Binder edits against a WXG100 family type VII secretion target

The site on this WXG100 family protein from Streptomycetaceae posed a problem of mixed chemistry: a binder had to cover a long helical surface where hydrophobic side chains lie among acidic and basic ones. All structures and outcomes here were model predictions, untested by experiment.

Target sequence: MAGNPDLEHFLANLSALDEAIGVVQRESTSIKETMASIEAKMKEIGTDWSSPSFMTFDDMQKWFNTAQNDLSNVLEDILNRMRTSYWNYHNAEAANLSNIGDGDYRA

Starting binder, a two-helix protein of 66 residues: MIEKFMKKAEKFIEELSKKNKELDESEDDPDFFLDVVEIVIKILPELRKEAKKMLKEMEEEEKKKK

Co-folded model of the target and the binder:
């Protein structure tokens, strides 16, 4: 079907998806590295650095370690889905062009 | 500051965990996918900025102890 609106929307989403992957990947790396730096700084400064009144310094360090793992897992899962979706749409576009060139009547 | 960051990060992680499960059920819907992506793009930079601000303040507190 020539002029398929789903294809045009598909190409626009693909470009936006690629840009979004870059943003999420960069931000994910930056926050993970920053949280690791905060954890390391906590170990250097120790109890001299103020912690929330509702938890001990040791609990705060454990929270940062757990949060880094949890955040990494959820963001990596989303990034993998974004990349899989990008490649699925990209491959579907390439397959459509190949089908046109090789004949459209294969099932 | 750290309390604010911890609360915001916990909310974000919890919300994304639920969204990841929903994405498993709707893996081929690009509009739903973009909605989830927009949430991440909005919140993640805010968390990154807060984390960097926290690290900067820790470094400044070190300087004051000289």
């Amino acid at each position: 079907m020539a002029g398929n609106p789903d294809l045009e929307h598909f190409l626009a989403n693909l470009s936006a998806l690629d840009e979004a992957i870059g943003v999420v990947q960069r931000e994910s790396t930056s926050i993970k590295e920053t949280m690791a730096s905060i954890e390391a700084k906590m170990k250097e400064i120790g109890t001299d650095w103020s912690s929330p009144s509702f938890m001990t310094f040791d609990d705060m360090q454990k929270w940062f370690n757990t949060a880094q793992n949890d955040l990494s897992n959820v963001l990596e899962d989303i990034l993998n889905r974004m990349r899989t979706s990008y490649w699925n749409y990209h491959n579907a576009e390439a397959a459509n062009l190949s089908n046109i060139g090789d004949g459209d009547y294969r099932a | 500051m750290i309390e604010k960051f911890m609360k915001k990060a916990e909310k974000f992680i919890e919300e994304l965990s639920k969204k990841n499960k929903e994405l498993d059920e709707s893996e081929d819907d690009p509009d739903f996918f973009l909605d989830v992506v927009e949430i991440v793009i909005k919140i993640l930079p805010e968390l990154r900025k807060e984390a960097k601000k926290m690290l900067k303040e820790m470094e400044e507190e070190e300087k004051k102890k000289k």

Each step was made from the best design so far and compared with it. Edited residues belong to the binder, and the residues they touch belong to the target.

The first step put glutamine in place of Leu23, leucine in place of Asp24 and histidine in place of Leu55. Leu23 had packed on Arg81, Asp24 had formed a salt bridge with it, and Leu55 had covered Thr34, Ser37 and Ile38. The variant was far inferior by the score. It could not be placed reliably on the target, perhaps because both helices lost support at once.

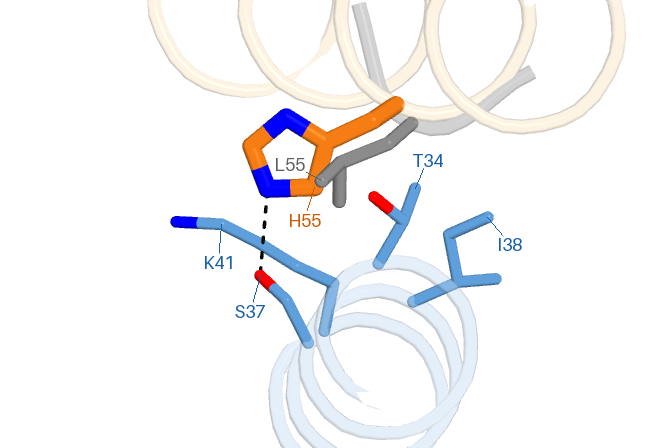
Histidine in place of binder Leu55 near target Thr34, Ser37 and Ile38, with the old side chain gray, the new orange and target residues blue. Here and below, any dashes link polar atoms that lie close in one sampled model; the discussion ignores those that don't recur across predictions.

Step two introduced tyrosine in place of Phe12, histidine in place of Ile13 and phenylalanine in place of Leu44. The originals had touched, respectively, Leu71 and Leu75; Ala67, Asp70 and Leu71; and Glu27, Ile31 and Leu75. The score fell sharply. Tyr12 made no lasting contact, His13 lost Ala67, and Phe44 kept leucine's partners. More polar side chains probably suited this largely hydrophobic patch poorly.

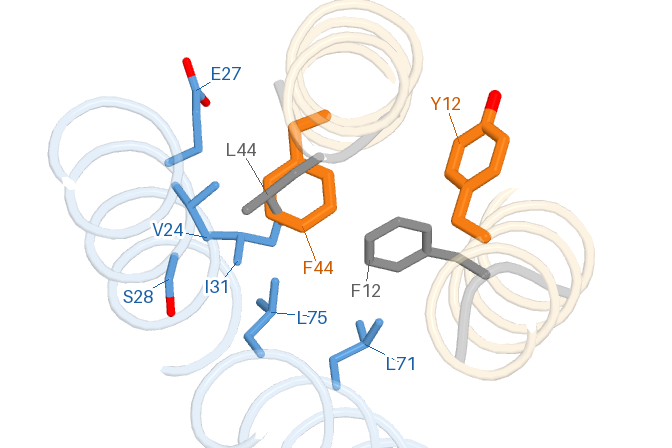
Phenylalanine in place of binder Leu44 and tyrosine in place of Phe12, near target Ile31, Leu71 and Leu75.

Step three combined isoleucine in place of Leu16, which touched Val74; arginine in place of Asn20, which hydrogen-bonded with Val74, Asp77 and Arg81; and leucine in place of Glu62, which paired with Lys41 near the like-charged Glu44. The score was essentially unchanged. Ile16 added Ile78, Arg20 bridged to Asp77 but approached Arg81, and Leu62 packed on Lys41, Glu44 and Ile45. Attractions and repulsions may have balanced.

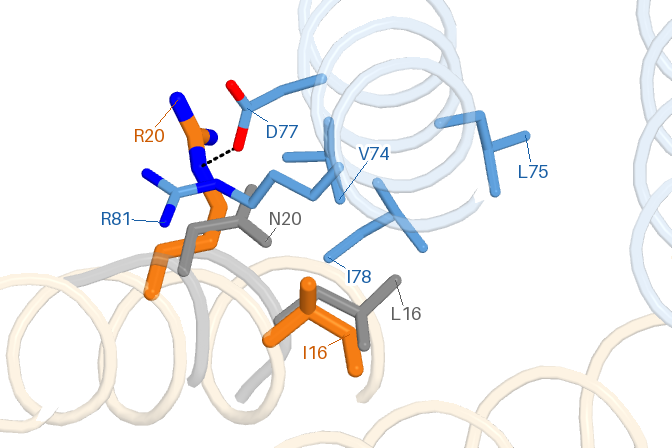
Arginine in place of binder Asn20 and isoleucine in place of Leu16, near target Val74, Asp77 and Arg81.

In step four came serine in place of Pro30, which rested on Tyr89, and tryptophan in place of Leu44, which met Glu27, Ile31 and Leu75. This design was inferior by the score. Ser30 left Tyr89, while Trp44 hydrogen-bonded to Glu27 and exchanged Leu75 for Ser30 and Thr34 of the target, suggesting that the ring was too large for leucine's space.

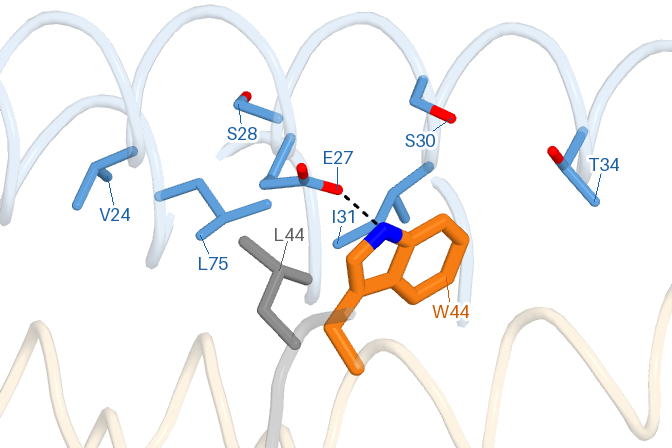
Tryptophan in place of binder Leu44, near target Glu27, Ile31 and Leu75.

Step five used proline in place of Asp24, the partner of Arg81; lysine in place of Leu34, which grazed Asn13; and phenylalanine in place of Met54, which lay on Ile38. It scored about level. Pro24 offered Arg81 only a backbone hydrogen bond, Lys34 had no steady partner, and Phe54 retained Ile38. The lost salt bridge seemed dispensable.

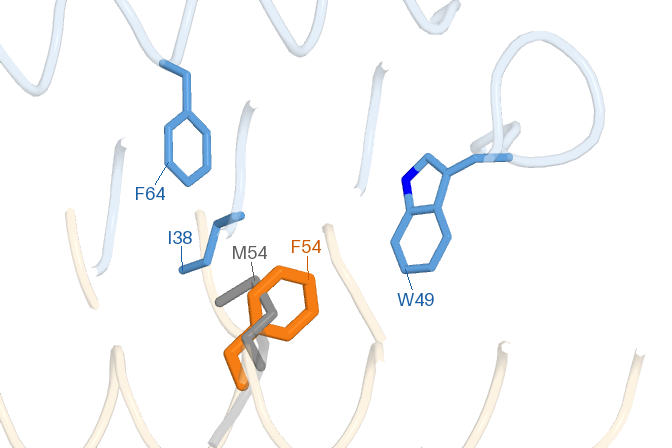
Phenylalanine in place of binder Met54, near target Ile38, Trp49 and Phe64.

Step six placed tryptophan in place of Phe12 (on Leu71 and Leu75), valine in place of Leu23 (on Arg81) and leucine in place of Met58 (on Ile38, Lys41, Met42 and Trp49). Again the score hardly moved. Val23 kept Arg81, Leu58 lost only Met42, and Trp12 disengaged, so losing position 12's contacts was probably not enough to explain step two.

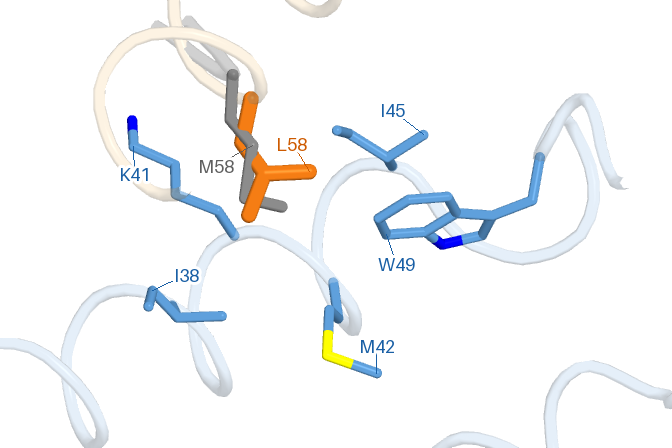
Leucine in place of binder Met58, near target Ile38, Lys41, Met42 and Trp49.

The seventh step brought tyrosine in place of Met6 (on Met55 and Trp63), tryptophan in place of Ile41 (on Ala20 and Val23) and lysine in place of Pro45 (on Glu27). By the score, it was greatly inferior. No dependable binding arrangement emerged, possibly because two bulky rings crowded the interface.

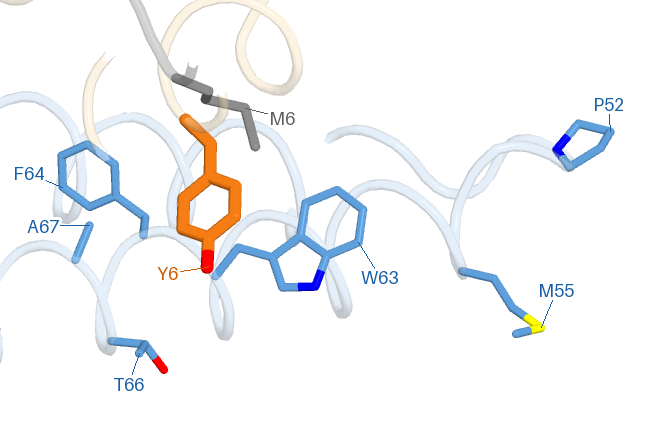
Tyrosine in place of binder Met6, near target Met55, Trp63 and Phe64.

Step eight tested valine in place of Asn20 (hydrogen-bonded with Val74, Asp77 and Arg81), isoleucine in place of Leu55 (on Thr34, Ser37 and Ile38) and leucine in place of Glu59 (brushing Lys41). The result was much inferior. Val20 packed without hydrogen bonds, Ile55 traded Thr34 and Ser37 for Lys41, and Leu59 lay on Lys41. Both valine and isoleucine branch near the backbone, which may have strained the helices or their fit.

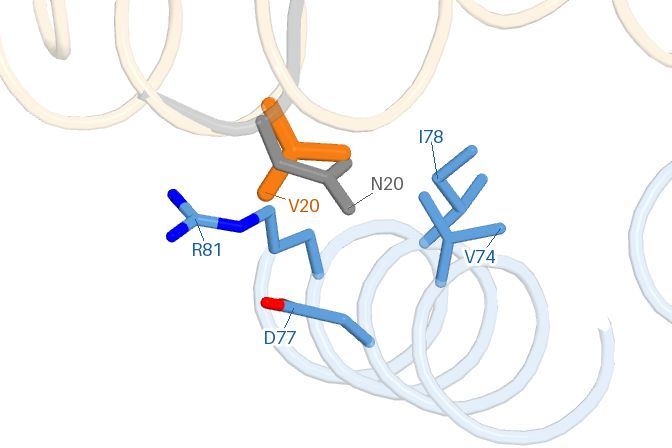
Valine in place of binder Asn20, near target Val74, Asp77, Ile78 and Arg81.

Step nine paired serine in place of Ala51, which touched Thr34, with asparagine in place of Met54, which touched Ile38. This design was superior by the score and became the best design so far. Ser51 kept Thr34 and Asn54 nearly left Ile38, while binder Ile2, Glu3 and Met6 gained Met42, Trp63 and Phe64, respectively. The first helix may have settled differently, but the edited residues' own contacts did not explain the gain.

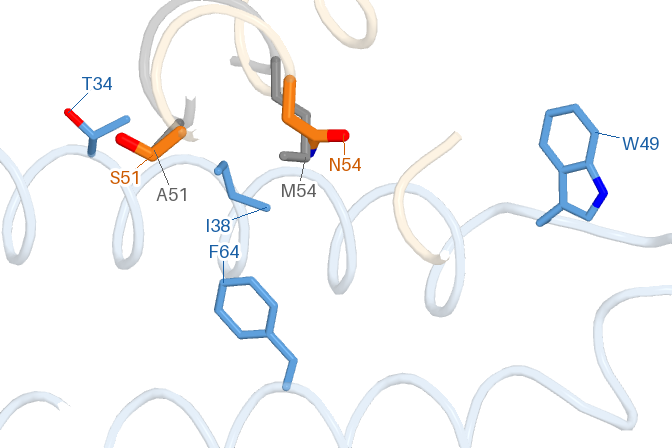
Serine in place of binder Ala51 and asparagine in place of Met54, near target Thr34 and Ile38.

Step ten added histidine in place of Asp24 (bridged to Arg81), arginine in place of Pro45 (on Glu27) and histidine in place of Lys65 (without a steady partner). It proved superior by the score, and all three edits were carried forward. His24 packed on Arg81, His65 stayed free, and Arg45 formed a salt bridge with Glu27. That pairing and the removal of a helical proline were plausible contributors, though neither was isolated.

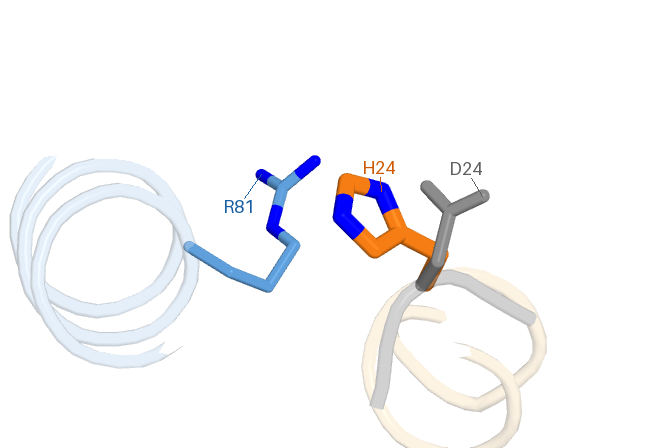
Histidine in place of binder Asp24, beside target Arg81.

In step eleven the edits were tyrosine in place of Phe5 (on Met35, Ile38 and Phe64), glutamate in place of His24 (on Arg81) and valine in place of Glu62 (paired with Lys41). The score held steady. Tyr5 kept only Ile38, Glu24 stayed on Arg81, and Val62 touched Ile45. Relief of repulsion from Glu44 may have offset the losses.

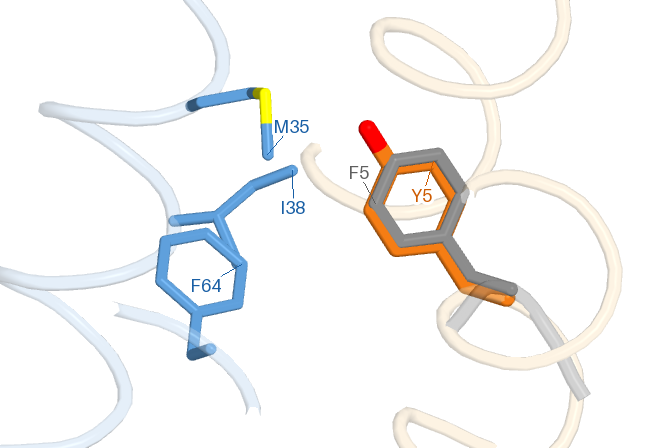
Tyrosine in place of binder Phe5, near target Met35, Ile38 and Phe64.

Step twelve tried lysine in place of Ser17, which skimmed Val74, and leucine in place of Glu62, the partner of Lys41. Neither design was clearly superior. Lys17 bridged to Asp70 and packed on Val74, and Leu62 covered Lys41, Glu44 and Ile45. Binder Phe5 lost Met35 and Phe64, perhaps cancelling any benefit.

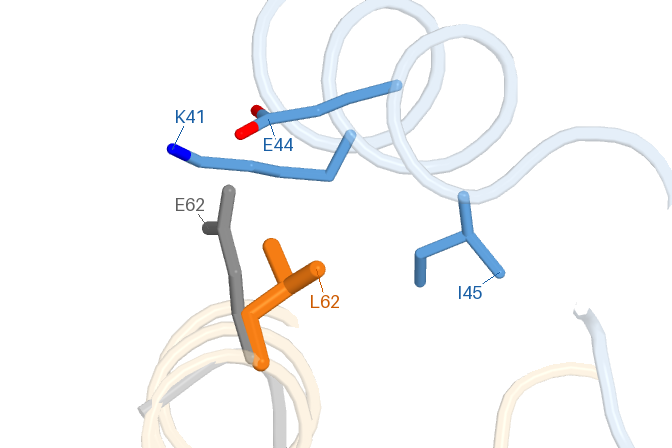
Leucine in place of binder Glu62, near target Lys41, Glu44 and Ile45.

Step thirteen set threonine in place of Phe33 (on Leu17, Arg81, Met82 and Ser85), leucine in place of Ile41 (on Ala20, Val23 and Val24) and histidine in place of Ser51 (on Thr34). The score marked it as far inferior. Thr33 scarcely reached Leu17, Leu41 lost Ala20, and His51 spread to Ile31, Met35 and Ile38. Vacating the phenyl ring's space was a likely cost.

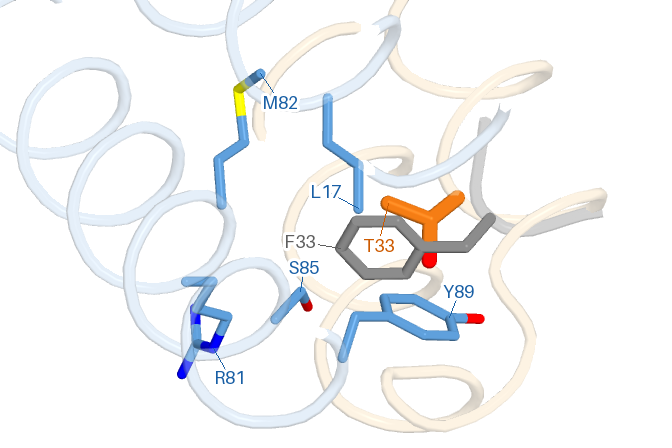
Threonine in place of binder Phe33, near target Leu17, Arg81, Met82 and Ser85.

Step fourteen involved aspartate in place of Asn20 (on Ile78), glutamate in place of His24 (on Arg81) and lysine in place of Glu27, a loop residue that bridged to Arg81 and met Ser85, Asn88 and Tyr89. The score was comparable. Lys27 retained only a backbone hydrogen bond to Tyr89, but Asp20, though near Asp77, and Glu24 both bridged to Arg81, possibly compensating.

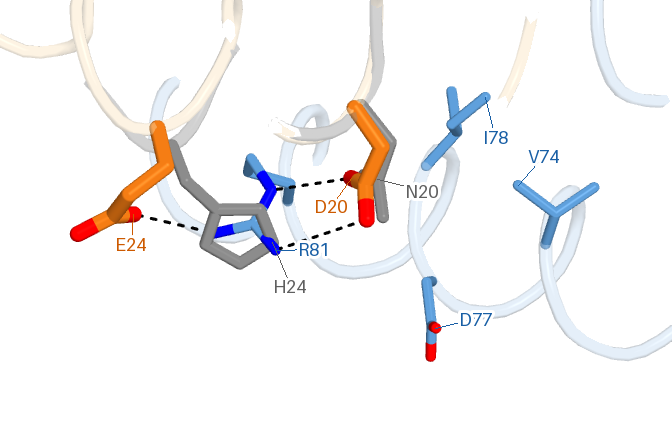
Aspartate in place of binder Asn20 and glutamate in place of His24, near target Asp77, Ile78 and Arg81.

Step fifteen joined lysine in place of the same Glu27 with tyrosine in place of Phe33 (on Leu17, Arg81, Met82 and Ser85) and tyrosine in place of Leu44 (on Val24, Glu27, Ile31 and Leu75). It was inferior by a wide margin. The binder shifted, Lys27 disengaged, and Tyr33 and Tyr44 hydrogen-bonded to Arg81 and Gln68 while losing Leu17 and Ile31, respectively. The hydroxyls may have drawn both rings from their hydrophobic seats.

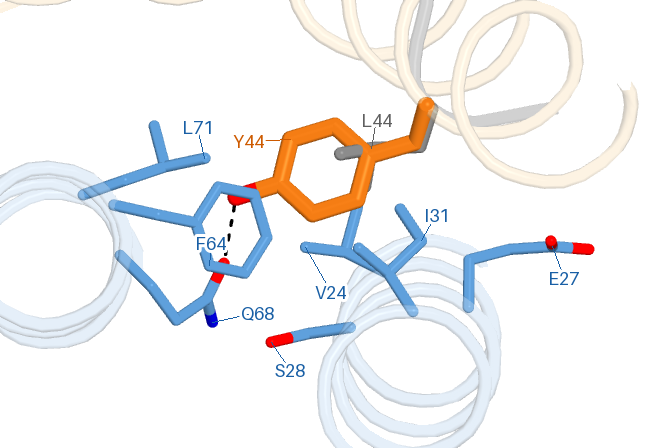
Tyrosine in place of binder Leu44, with the old binder overlaid on the new pose, near target Ile31, Gln68 and Leu71.

Step sixteen had threonine in place of Leu16 (on Val74 and Ile78) and arginine in place of Glu62 (paired with Lys41). The variant scored as inferior. Arg62 bridged to Glu44 instead, and Thr16 lost Ile78, probably being too short and polar for that patch.

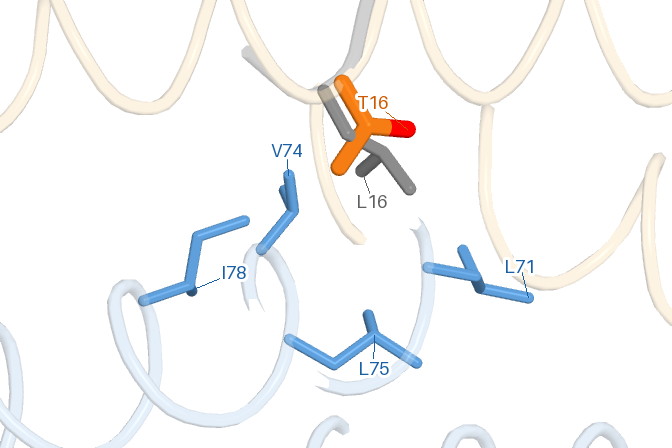
Threonine in place of binder Leu16, near target Val74 and Ile78.

Step seventeen made aspartate in place of Glu10, which hydrogen-bonded to Trp63, and proline in place of Arg45, which bridged to Glu27. This pair was far inferior by the score. Both residues still touched their partners, but the hydrogen bond and salt bridge vanished, presumably for lack of reach and, with proline, charge.

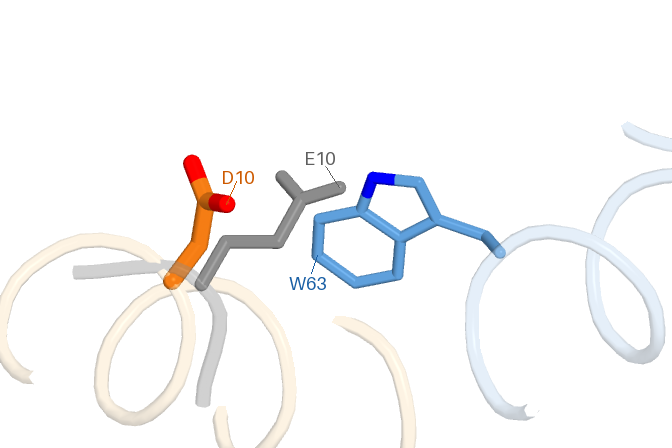
Aspartate in place of binder Glu10, beside target Trp63.

The best design overall came from step ten and carried His24, Arg45, Ser51, Asn54 and His65. It was far superior to the start by the score, with a confidently predicted interface.

Final binder: MIEKFMKKAEKFIEELSKKNKELHESEDDPDFFLDVVEIVIKILRELRKESKKNLKEMEEEEKKHK

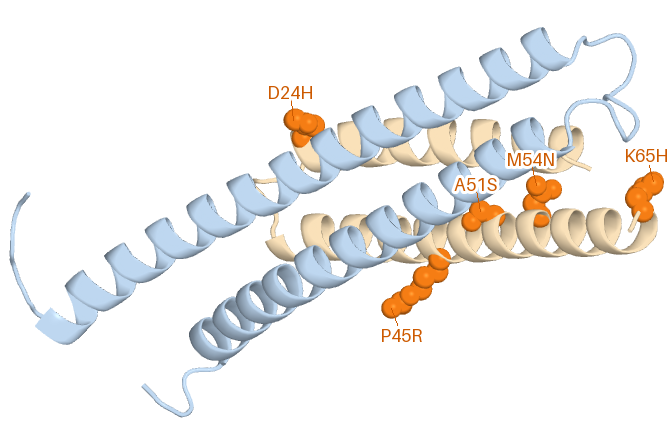
The final complex, with the target pale blue, the binder pale orange and the changed side chains as orange spheres.

Although every edit was tested in company, the predictions favored a hydrophobic core of closely fitted binder side chains: Phe33 on Leu17 and Met82, Ile41 on Ala20 and Val23, Leu44 on Ile31 and Leu75, Leu55 on Thr34 and Ile38, Ile13 on Leu71, Met6 on Trp63, and leucine or isoleucine at 16 on Val74 and Ile78. Around it they favored glutamate at 10 for target Trp63, arginine at 45 for target Glu27, and serine at 51 together with asparagine at 54. Binder positions 24 and 62 accepted varied chemistry. The changes to avoid were aromatic rings at 44, polar replacements in the core, and shortening the side chains that reached Trp63 and Glu27 on the target.